Student: The starting design is a 67-residue minibinder against a DUF4097 domain-containing protein from Chloroflexota. How does it sit?

Target: MPNGAITITCVEGDYTLGTSNGRITVKNVRGAFDIRTSNGSIEFDGELLPGRDNRVRTSNGSVSIIQPGLPSMSLDASTSNGSVVSGIPMTTISSEKTHLRATVGNGDVELSVQTSNGSITFR

Starting binder: MIGTIELVDEKGNKVIIKLDENNRIKELKYSENFDYDKRMEELKKLEEKAGKFTLKFKDQWVTIKLR

Computed backbone of the complex, before any changes:
């Protein structure tokens, strides 16, 4: 049985959430999100609002960011042990195996993604 | 569209909260335990005073900023 879990669907607004142990799944949402777990993976599939800051962090787990449509964001994604992989087109400011700084579109939404042990995927 | 927040502990106990378009709590469902009704009244009071509210279940938390 997995540890605890947070699932959020179909909400709009400004959310801050977290757990110590467990997966966080946020889908079909619109707004600004600050998401944290220490031990668990995070999946975010939603629309981030222009001009807002967003953060997604875990220590032990992977982060999957799904951005449908044509997002407009400025992102800074890093891990210590793992890789940062993008499956969507970006204008790269800097790109290393463990650290990606890039923009998509006009860069209207700031997004920071971090893990220590795990990978970060954009798609 | 009705917003849903589901908090699940390691034993499978759940708190499920449905939200209206203004992020006000519309429905509360939980696996068991009437103690959650009392905590919902406290959350409503904080919501009105702080412009936000925080849901807590075990080591899980969600803070929603109103408006």
């Amino acid at each position: 049985m997995p540890n605890g879990a947070i699932t959020i669907t179909c909400v709009e607004g400004d959310y801050t959430l977290g757990t110590s142990n467990g997966r966080i799944t946020v889908k079909n949402v619109r707004g600004a999100f600050d998401i944290r777990t220490s031990n668990g993976s995070i999946e975010f599939d939603g629309e981030l609002l222009p001009g807002r800051d967003n953060r997604v962090r875990t220590s032990n787990g992977s982060v999957s960011i799904i951005q449908p449509g044509l997002p407009s964001m400025s992102l800074d994604a890093s891990t210590s042990n793992g890789s940062v992989v993008s499956g969507i087109p970006m204008t790269t400011i800097s790109s290393e195996k463990t650290h990606l700084r890039a923009t998509v579109g006009n860069g209207d939404v700031e997004l920071s993604v971090q893990t220590s042990n795990g990978s970060i995927t954009f798609r | 569209m009705i917003g849903t927040i589901e908090l699940v502990d390691e034993k499978g106990n759940k708190v499920i909260i449905k939200l209206d378009e203004n992020n006000r709590i519309k429905e509360l469902k939980y696996s068991e335990n009437f103690d959650y009704d009392k905590r919902m009244e406290e959350l409503k009071k904080l919501e009105e005073k702080a412009g936000k509210f925080t849901l807590k279940f075990k080591d899980q938390w969600v803070t929603i900023k109103l408006r």

Tutor: Binder strand 1 pairs backbone to backbone with the target's Ala5–Cys10 stretch, and strand 6 with its Asp14–Gly18 stretch. Side chains from both lie against the target's Ile6, Ile8, Tyr15 and Leu17. All structures and outcomes here are computed predictions, untested by experiment.

Student: My claim is that Trp61Glu is predicted to bind better than the starting design, our baseline. Agree or disagree?

Tutor: Disagree; predicted binding is far worse. In strand 6, Trp61 covers the target's Thr16, Leu17, Gly18 and Arg36. Glutamate leaves no reliable pose, probably because a small, charged group cannot replace that broad ring.

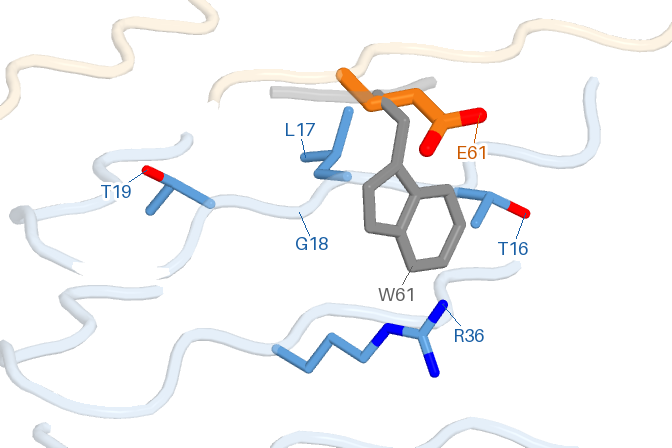
Trp61Glu by target Thr16–Thr19 and Arg36, with the old side chain gray, the new orange and target residues blue. In every panel, a dashed line is a polar contact in that particular model; the text counts only contacts that most of the models share.

Student: Is Val8Thr likely to make the binder stickier?

Tutor: No, predicted binding is about unchanged. Both residues make the same strand 1 backbone hydrogen bond with target Ala5, and threonine keeps valine's branched shape. The baseline stays.

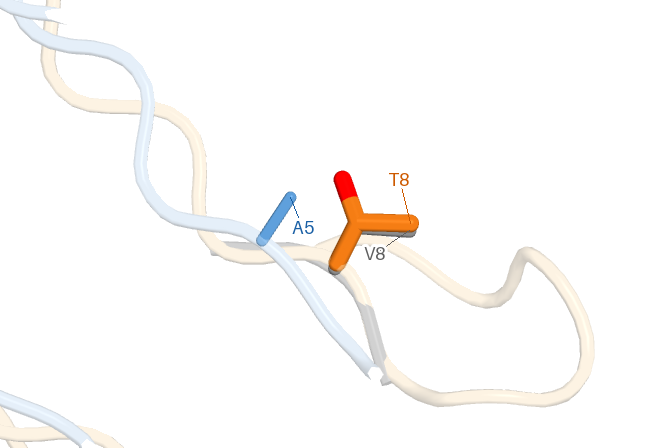
Val8Thr beside target Ala5.

Student: Is Glu10Lys expected to keep, gain or lose binding?

Tutor: It is expected to lose some. The loop residue Glu10 rests on target Asn3. With the charge reversed, the pose shifts: Lys10 bonds through its backbone to target Asn21, and binder Asp59 loses its hydrogen bond to target Ser20.

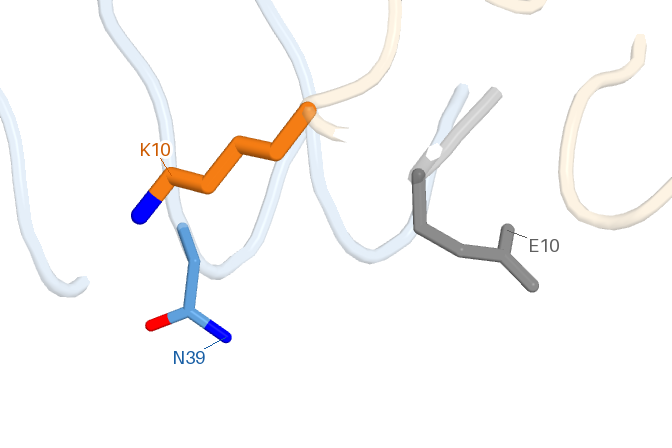
Glu10Lys near target Asn39, with the old binder overlaid on the new pose.

Student: Is Gln60Glu a poorer binder than the baseline?

Tutor: Yes, far poorer in the prediction. Gln60, in strand 6, lies against target Ile6 and Thr19, whereas the variant finds no dependable placement. The shape barely changes, so burying a charge beside isoleucine is the likely cost.

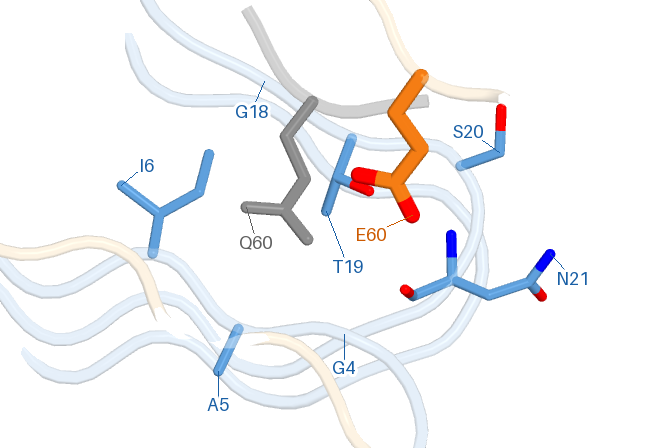
Gln60Glu overlaid on the earlier pose, near target Ile6 and Thr19.

Student: I'm thinking about Ile5His. Worth it?

Tutor: Probably not; binding is predicted to fall sharply. Ile5, in strand 1, nestles against target Ile8. With histidine no clear pose emerges, suggesting that a polar ring suits this greasy spot badly.

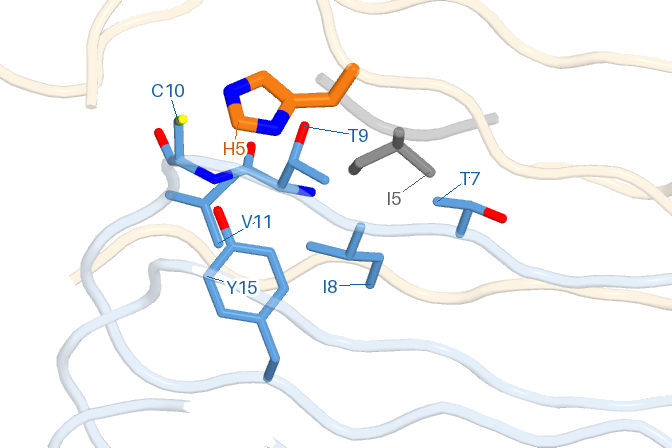
Ile5His overlaid on the earlier pose, near target Ile8 and Tyr15.

Student: Before I order Val8Ala, does it hurt binding?

Tutor: Yes, predicted binding suffers. The binder docks differently, with the backbone of residue 8 bonding to target Arg23 instead of Ala5. Alanine favors strands less than valine does, which may loosen the original pairing.

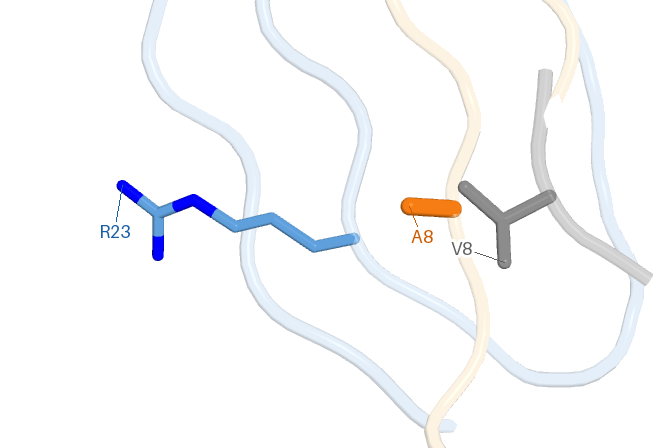
Val8Ala near target Arg23, with the old binder overlaid on the new pose.

Student: I claim Val62Thr beats the baseline. Agreed?

Tutor: No, it is modelled to bind worse, with an uncertain pose. From strand 6, Val62 touches target Ile8 and Leu17. Threonine swaps a methyl for a hydroxyl, which probably finds no partner among those hydrocarbons.

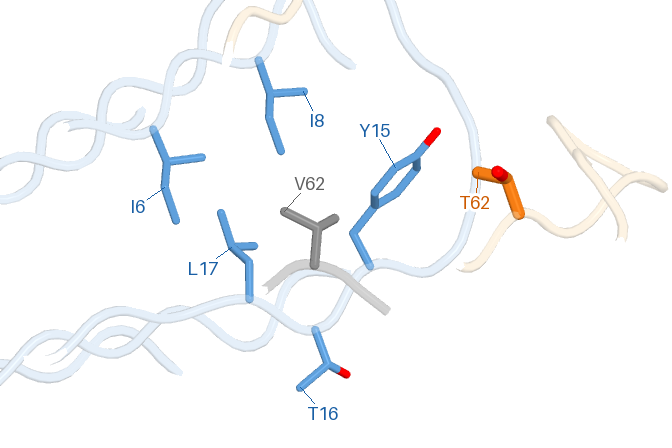
Val62Thr overlaid on the earlier pose, near target Ile8 and Leu17.

Student: Is Ile2Pro+Gln60Leu predicted to make the binder stickier?

Tutor: Yes, it is predicted to be stickier, and it becomes the baseline. Loop residue 2 only grazes target Thr9 and Cys10, before and after. Leu60 keeps the contacts with target Ile6 and Thr19, and binder Trp61 gains a hydrogen bond to target Gly18's backbone. Leucine plausibly suits that partly nonpolar patch, but the two substitutions share the credit.

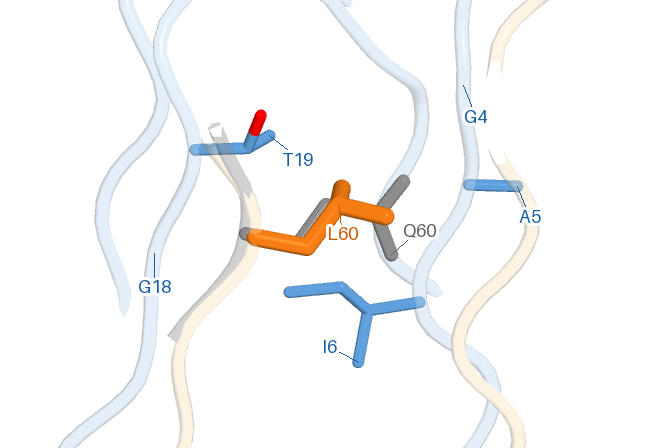
Gln60Leu near target Ile6 and Thr19.

Student: Should Ile5Trp keep, gain or lose binding?

Tutor: A large loss is expected. The contact with target Ile8 gives way to an unsettled pose. Tryptophan is hydrophobic but bulky, so, taken with histidine, it suggests this site needs a compact aliphatic shape.

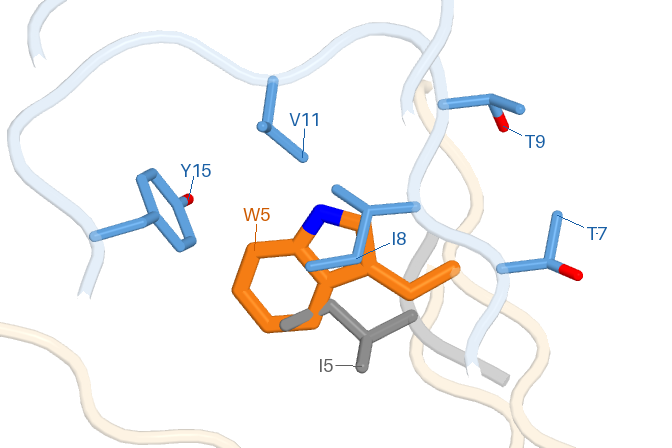
Ile5Trp overlaid on the earlier pose, near target Ile8 and Tyr15.

Student: Does Leu28Ile make a poorer binder?

Tutor: No, a better one by prediction, and it is carried forward. Neither residue, in strand 3, touches the target consistently, so contacts don't explain the gain. Isoleucine's preference for strands might steady the fold.

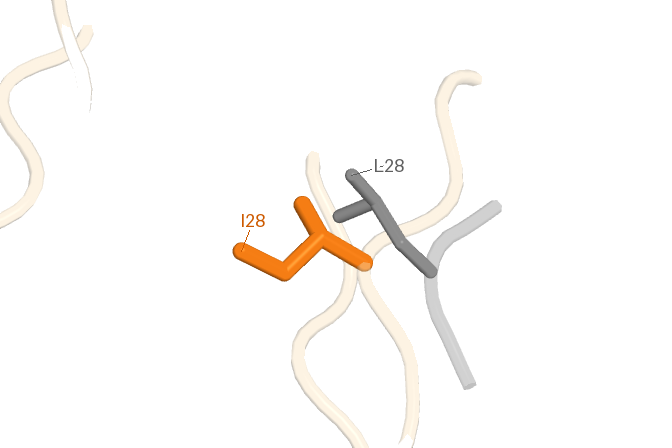
Leu28Ile, with no target residue close enough to draw.

Student: Is Pro2Arg worth trying?

Tutor: Not for binding; no change is expected, so Pro2 stays. Arginine, like proline, only brushes target Thr9 and Cys10. Such tolerance hints that Leu60 drove the earlier gain, without proving it.

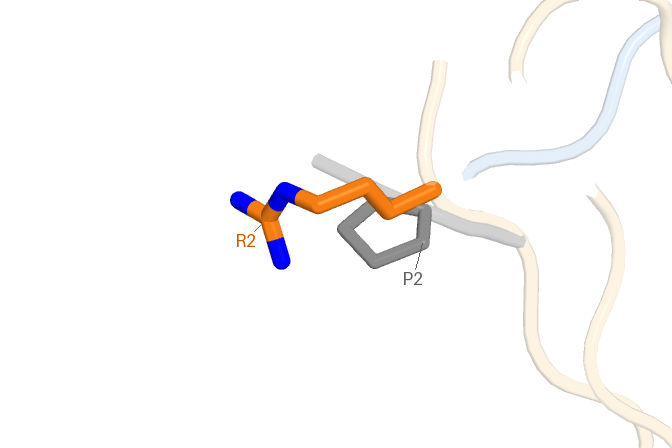
Pro2Arg, with no target residue near enough to show.

Student: Before Leu7Ala+Asn23Gly goes on the order sheet, does it hurt?

Tutor: Yes, predicted binding drops steeply, and no convincing pose remains. Leu7, in strand 1, leans on target Ile6, while the loop residue Asn23 hydrogen-bonds to target Glu12's backbone. Both side chains are cut back, so either loss could be responsible.

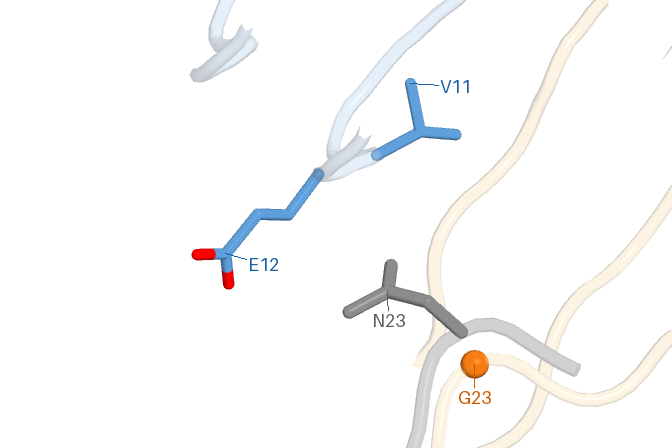
Asn23Gly overlaid on the earlier pose, near target Val11 and Glu12.

Student: My claim is that Met1Arg+Asp59Pro improves on the baseline. Agree?

Tutor: Disagree; it is computed to bind far worse, with no trustworthy pose. Met1 rests on target Cys10, and the Asp59 loop hydrogen-bonds to target Thr19–Asn21. Proline lacks both a backbone NH and a carboxylate, while arginine puts charge at a nonpolar contact. Either could do the damage.

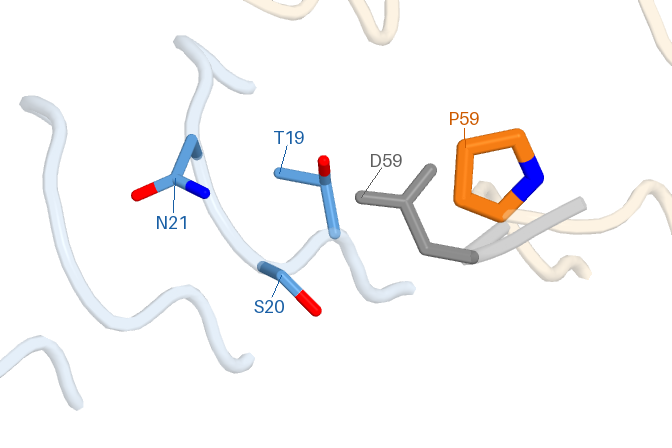
Asp59Pro near target Thr19, Ser20 and Asn21.

Student: Would Glu6Ala+Leu7Ile make it stickier?

Tutor: No, it is expected to be less sticky. Strand 1 lands elsewhere: residue 6 pairs with target Thr25 instead of Thr7, and residue 7 leaves target Ile6 for Thr19 and Ile24. Even modest changes seem able to redirect this strand, though I can't separate these two.

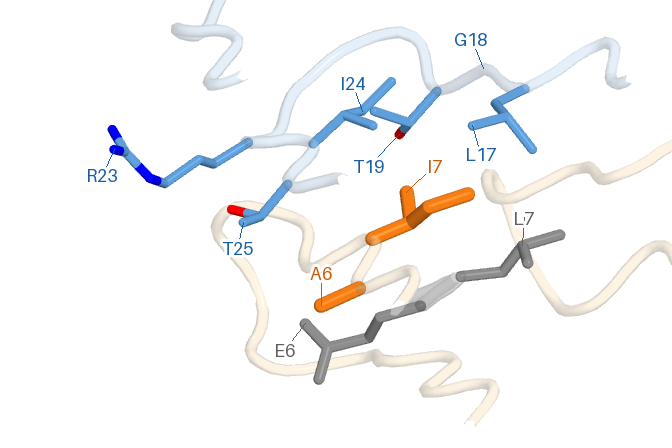
Glu6Ala+Leu7Ile near target Thr19, Ile24 and Thr25, with the old binder overlaid on the new pose.

Student: What is expected of Met1Ile: binding kept, gained or lost?

Tutor: A gain is predicted, and this becomes the baseline. The terminal residue still sits against target Cys10, though the pose shifts. Isoleucine is stiffer than methionine and may settle there more readily, but the contacts alone don't show why.

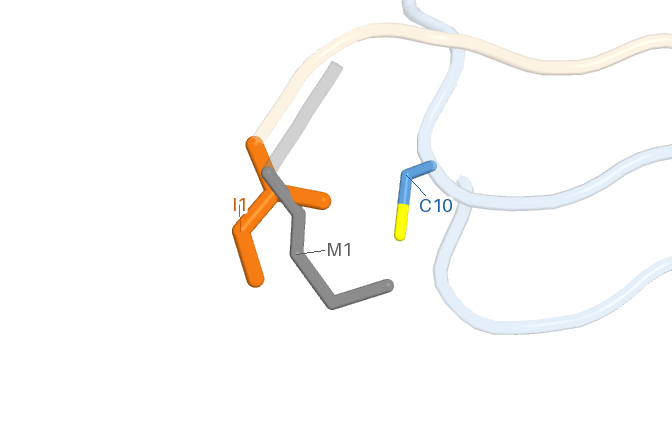
Met1Ile beside target Cys10.

Student: On this baseline, is Val8Thr a poorer binder?

Tutor: Yes, predicted to be much poorer. Residue 8's backbone trades target Ala5 for Arg23, as it did with alanine. Binder Met40 now meets target Ile6, and binder Arg67 loses a salt bridge with target Glu12, ending up by the like-charged target Arg52. This substitution was neutral earlier, so its effect apparently depends on the surrounding sequence.

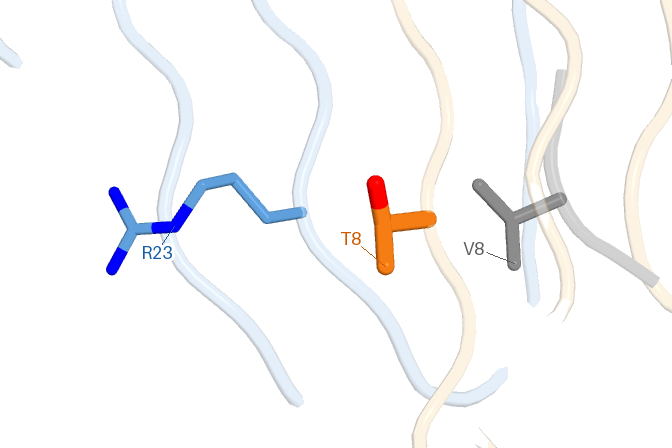
Val8Thr near target Arg23, with the old binder overlaid on the new pose.

Student: I'm considering Val62Met+Lys65Tyr. Worth it?

Tutor: Probably not; weaker binding is predicted. In strand 6, Met62 keeps target Leu17 but exchanges Ile8 for Tyr15. Tyr65 keeps the backbone bond to target Asp14 but loses lysine's packing there. The pose shifts, bringing binder Lys26 and Ile28 to target Ile6 and breaking Arg67's salt bridge. The larger side chains may fit poorly, though neither is tested alone.

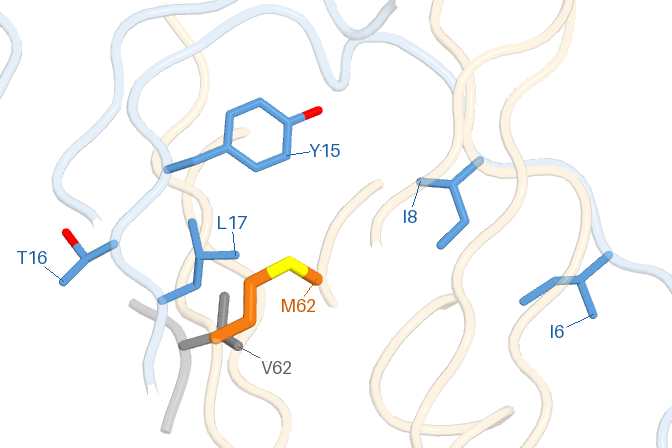
Val62Met near target Ile8, Tyr15 and Leu17.

Student: Before I order Leu19Arg+Trp61Tyr, would binding suffer?

Tutor: Yes, badly, according to the prediction. Leu19, in strand 2, lies against target Tyr15. In a shifted pose, Arg19 instead hydrogen-bonds to that tyrosine and target Val11's backbone, and touches target Val29. Tyr61 loses target Thr16 and one bond to Gly18, while binder Arg67 again leaves target Glu12 for Arg52. The new polar contacts apparently cannot repay these combined losses.

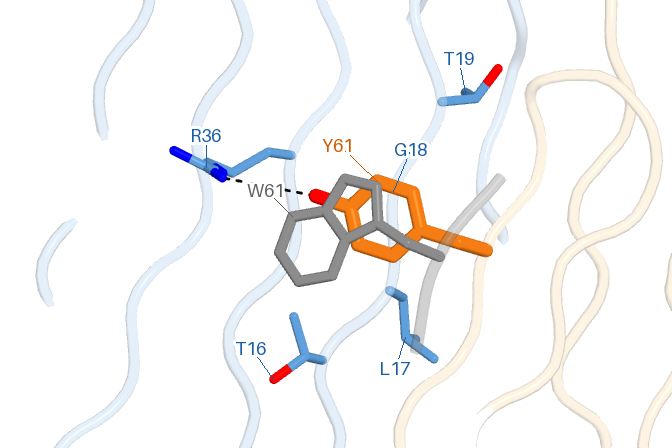
Trp61Tyr near target Thr16–Thr19 and Arg36.

Student: I claim Leu7Tyr+Leu19Val is predicted to bind better than the baseline. Agree or disagree?

Tutor: Disagree; modelled binding is far worse, and the pose is unresolved. These leucines contact target Ile6 and Tyr15, respectively. Tyrosine may crowd the first site, or valine fall short of the second.

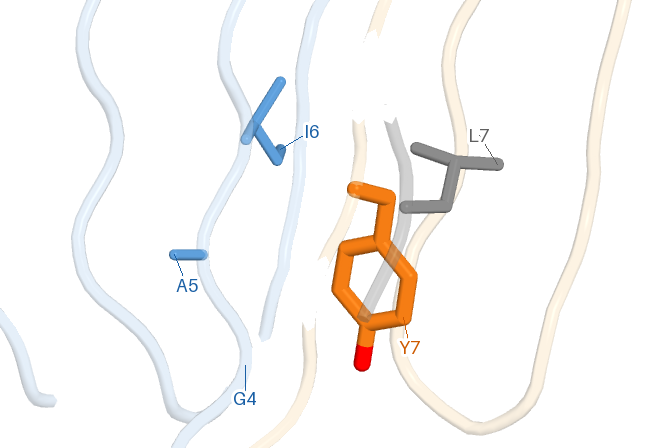
Leu7Tyr near target Gly4, Ala5 and Ile6.

Student: Which design is best overall?

Tutor: The one carrying Met1Ile+Ile2Pro+Leu28Ile+Gln60Leu. It has a confidently modelled interface and is predicted to bind far better than the start.

Final binder: IPGTIELVDEKGNKVIIKLDENNRIKEIKYSENFDYDKRMEELKKLEEKAGKFTLKFKDLWVTIKLR

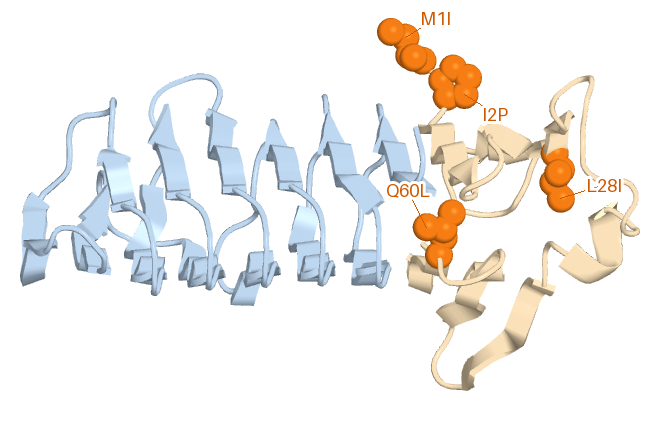
The final complex, with the target pale blue, the binder pale orange and changed side chains as orange spheres.

Student: So what does this target want from a binder?

Tutor: The predictions favor two strands paired with its backbone and lined with well-fitted nonpolar side chains. That means binder Ile5 against target Ile8, Val62 against target Ile8 and Leu17, and the broad Trp61 over target Thr16–Gly18. Ile1 suits target Cys10. Leu7 and Leu60 by target Ile6, and Leu19 on target Tyr15, also look favorable, though that evidence comes from paired substitutions.

Around this core, the best design keeps polar contacts from binder Asn23 and Arg67 to target Glu12, and from binder Asp59 to target Thr19. Val8 is the safest choice for holding strand 1 in place, Ile28 helps without a steady contact, and position 2 is tolerant. The predictions argue against rings at 5, lysine at 10, glutamate at 60 or 61, and a hydroxyl at 62.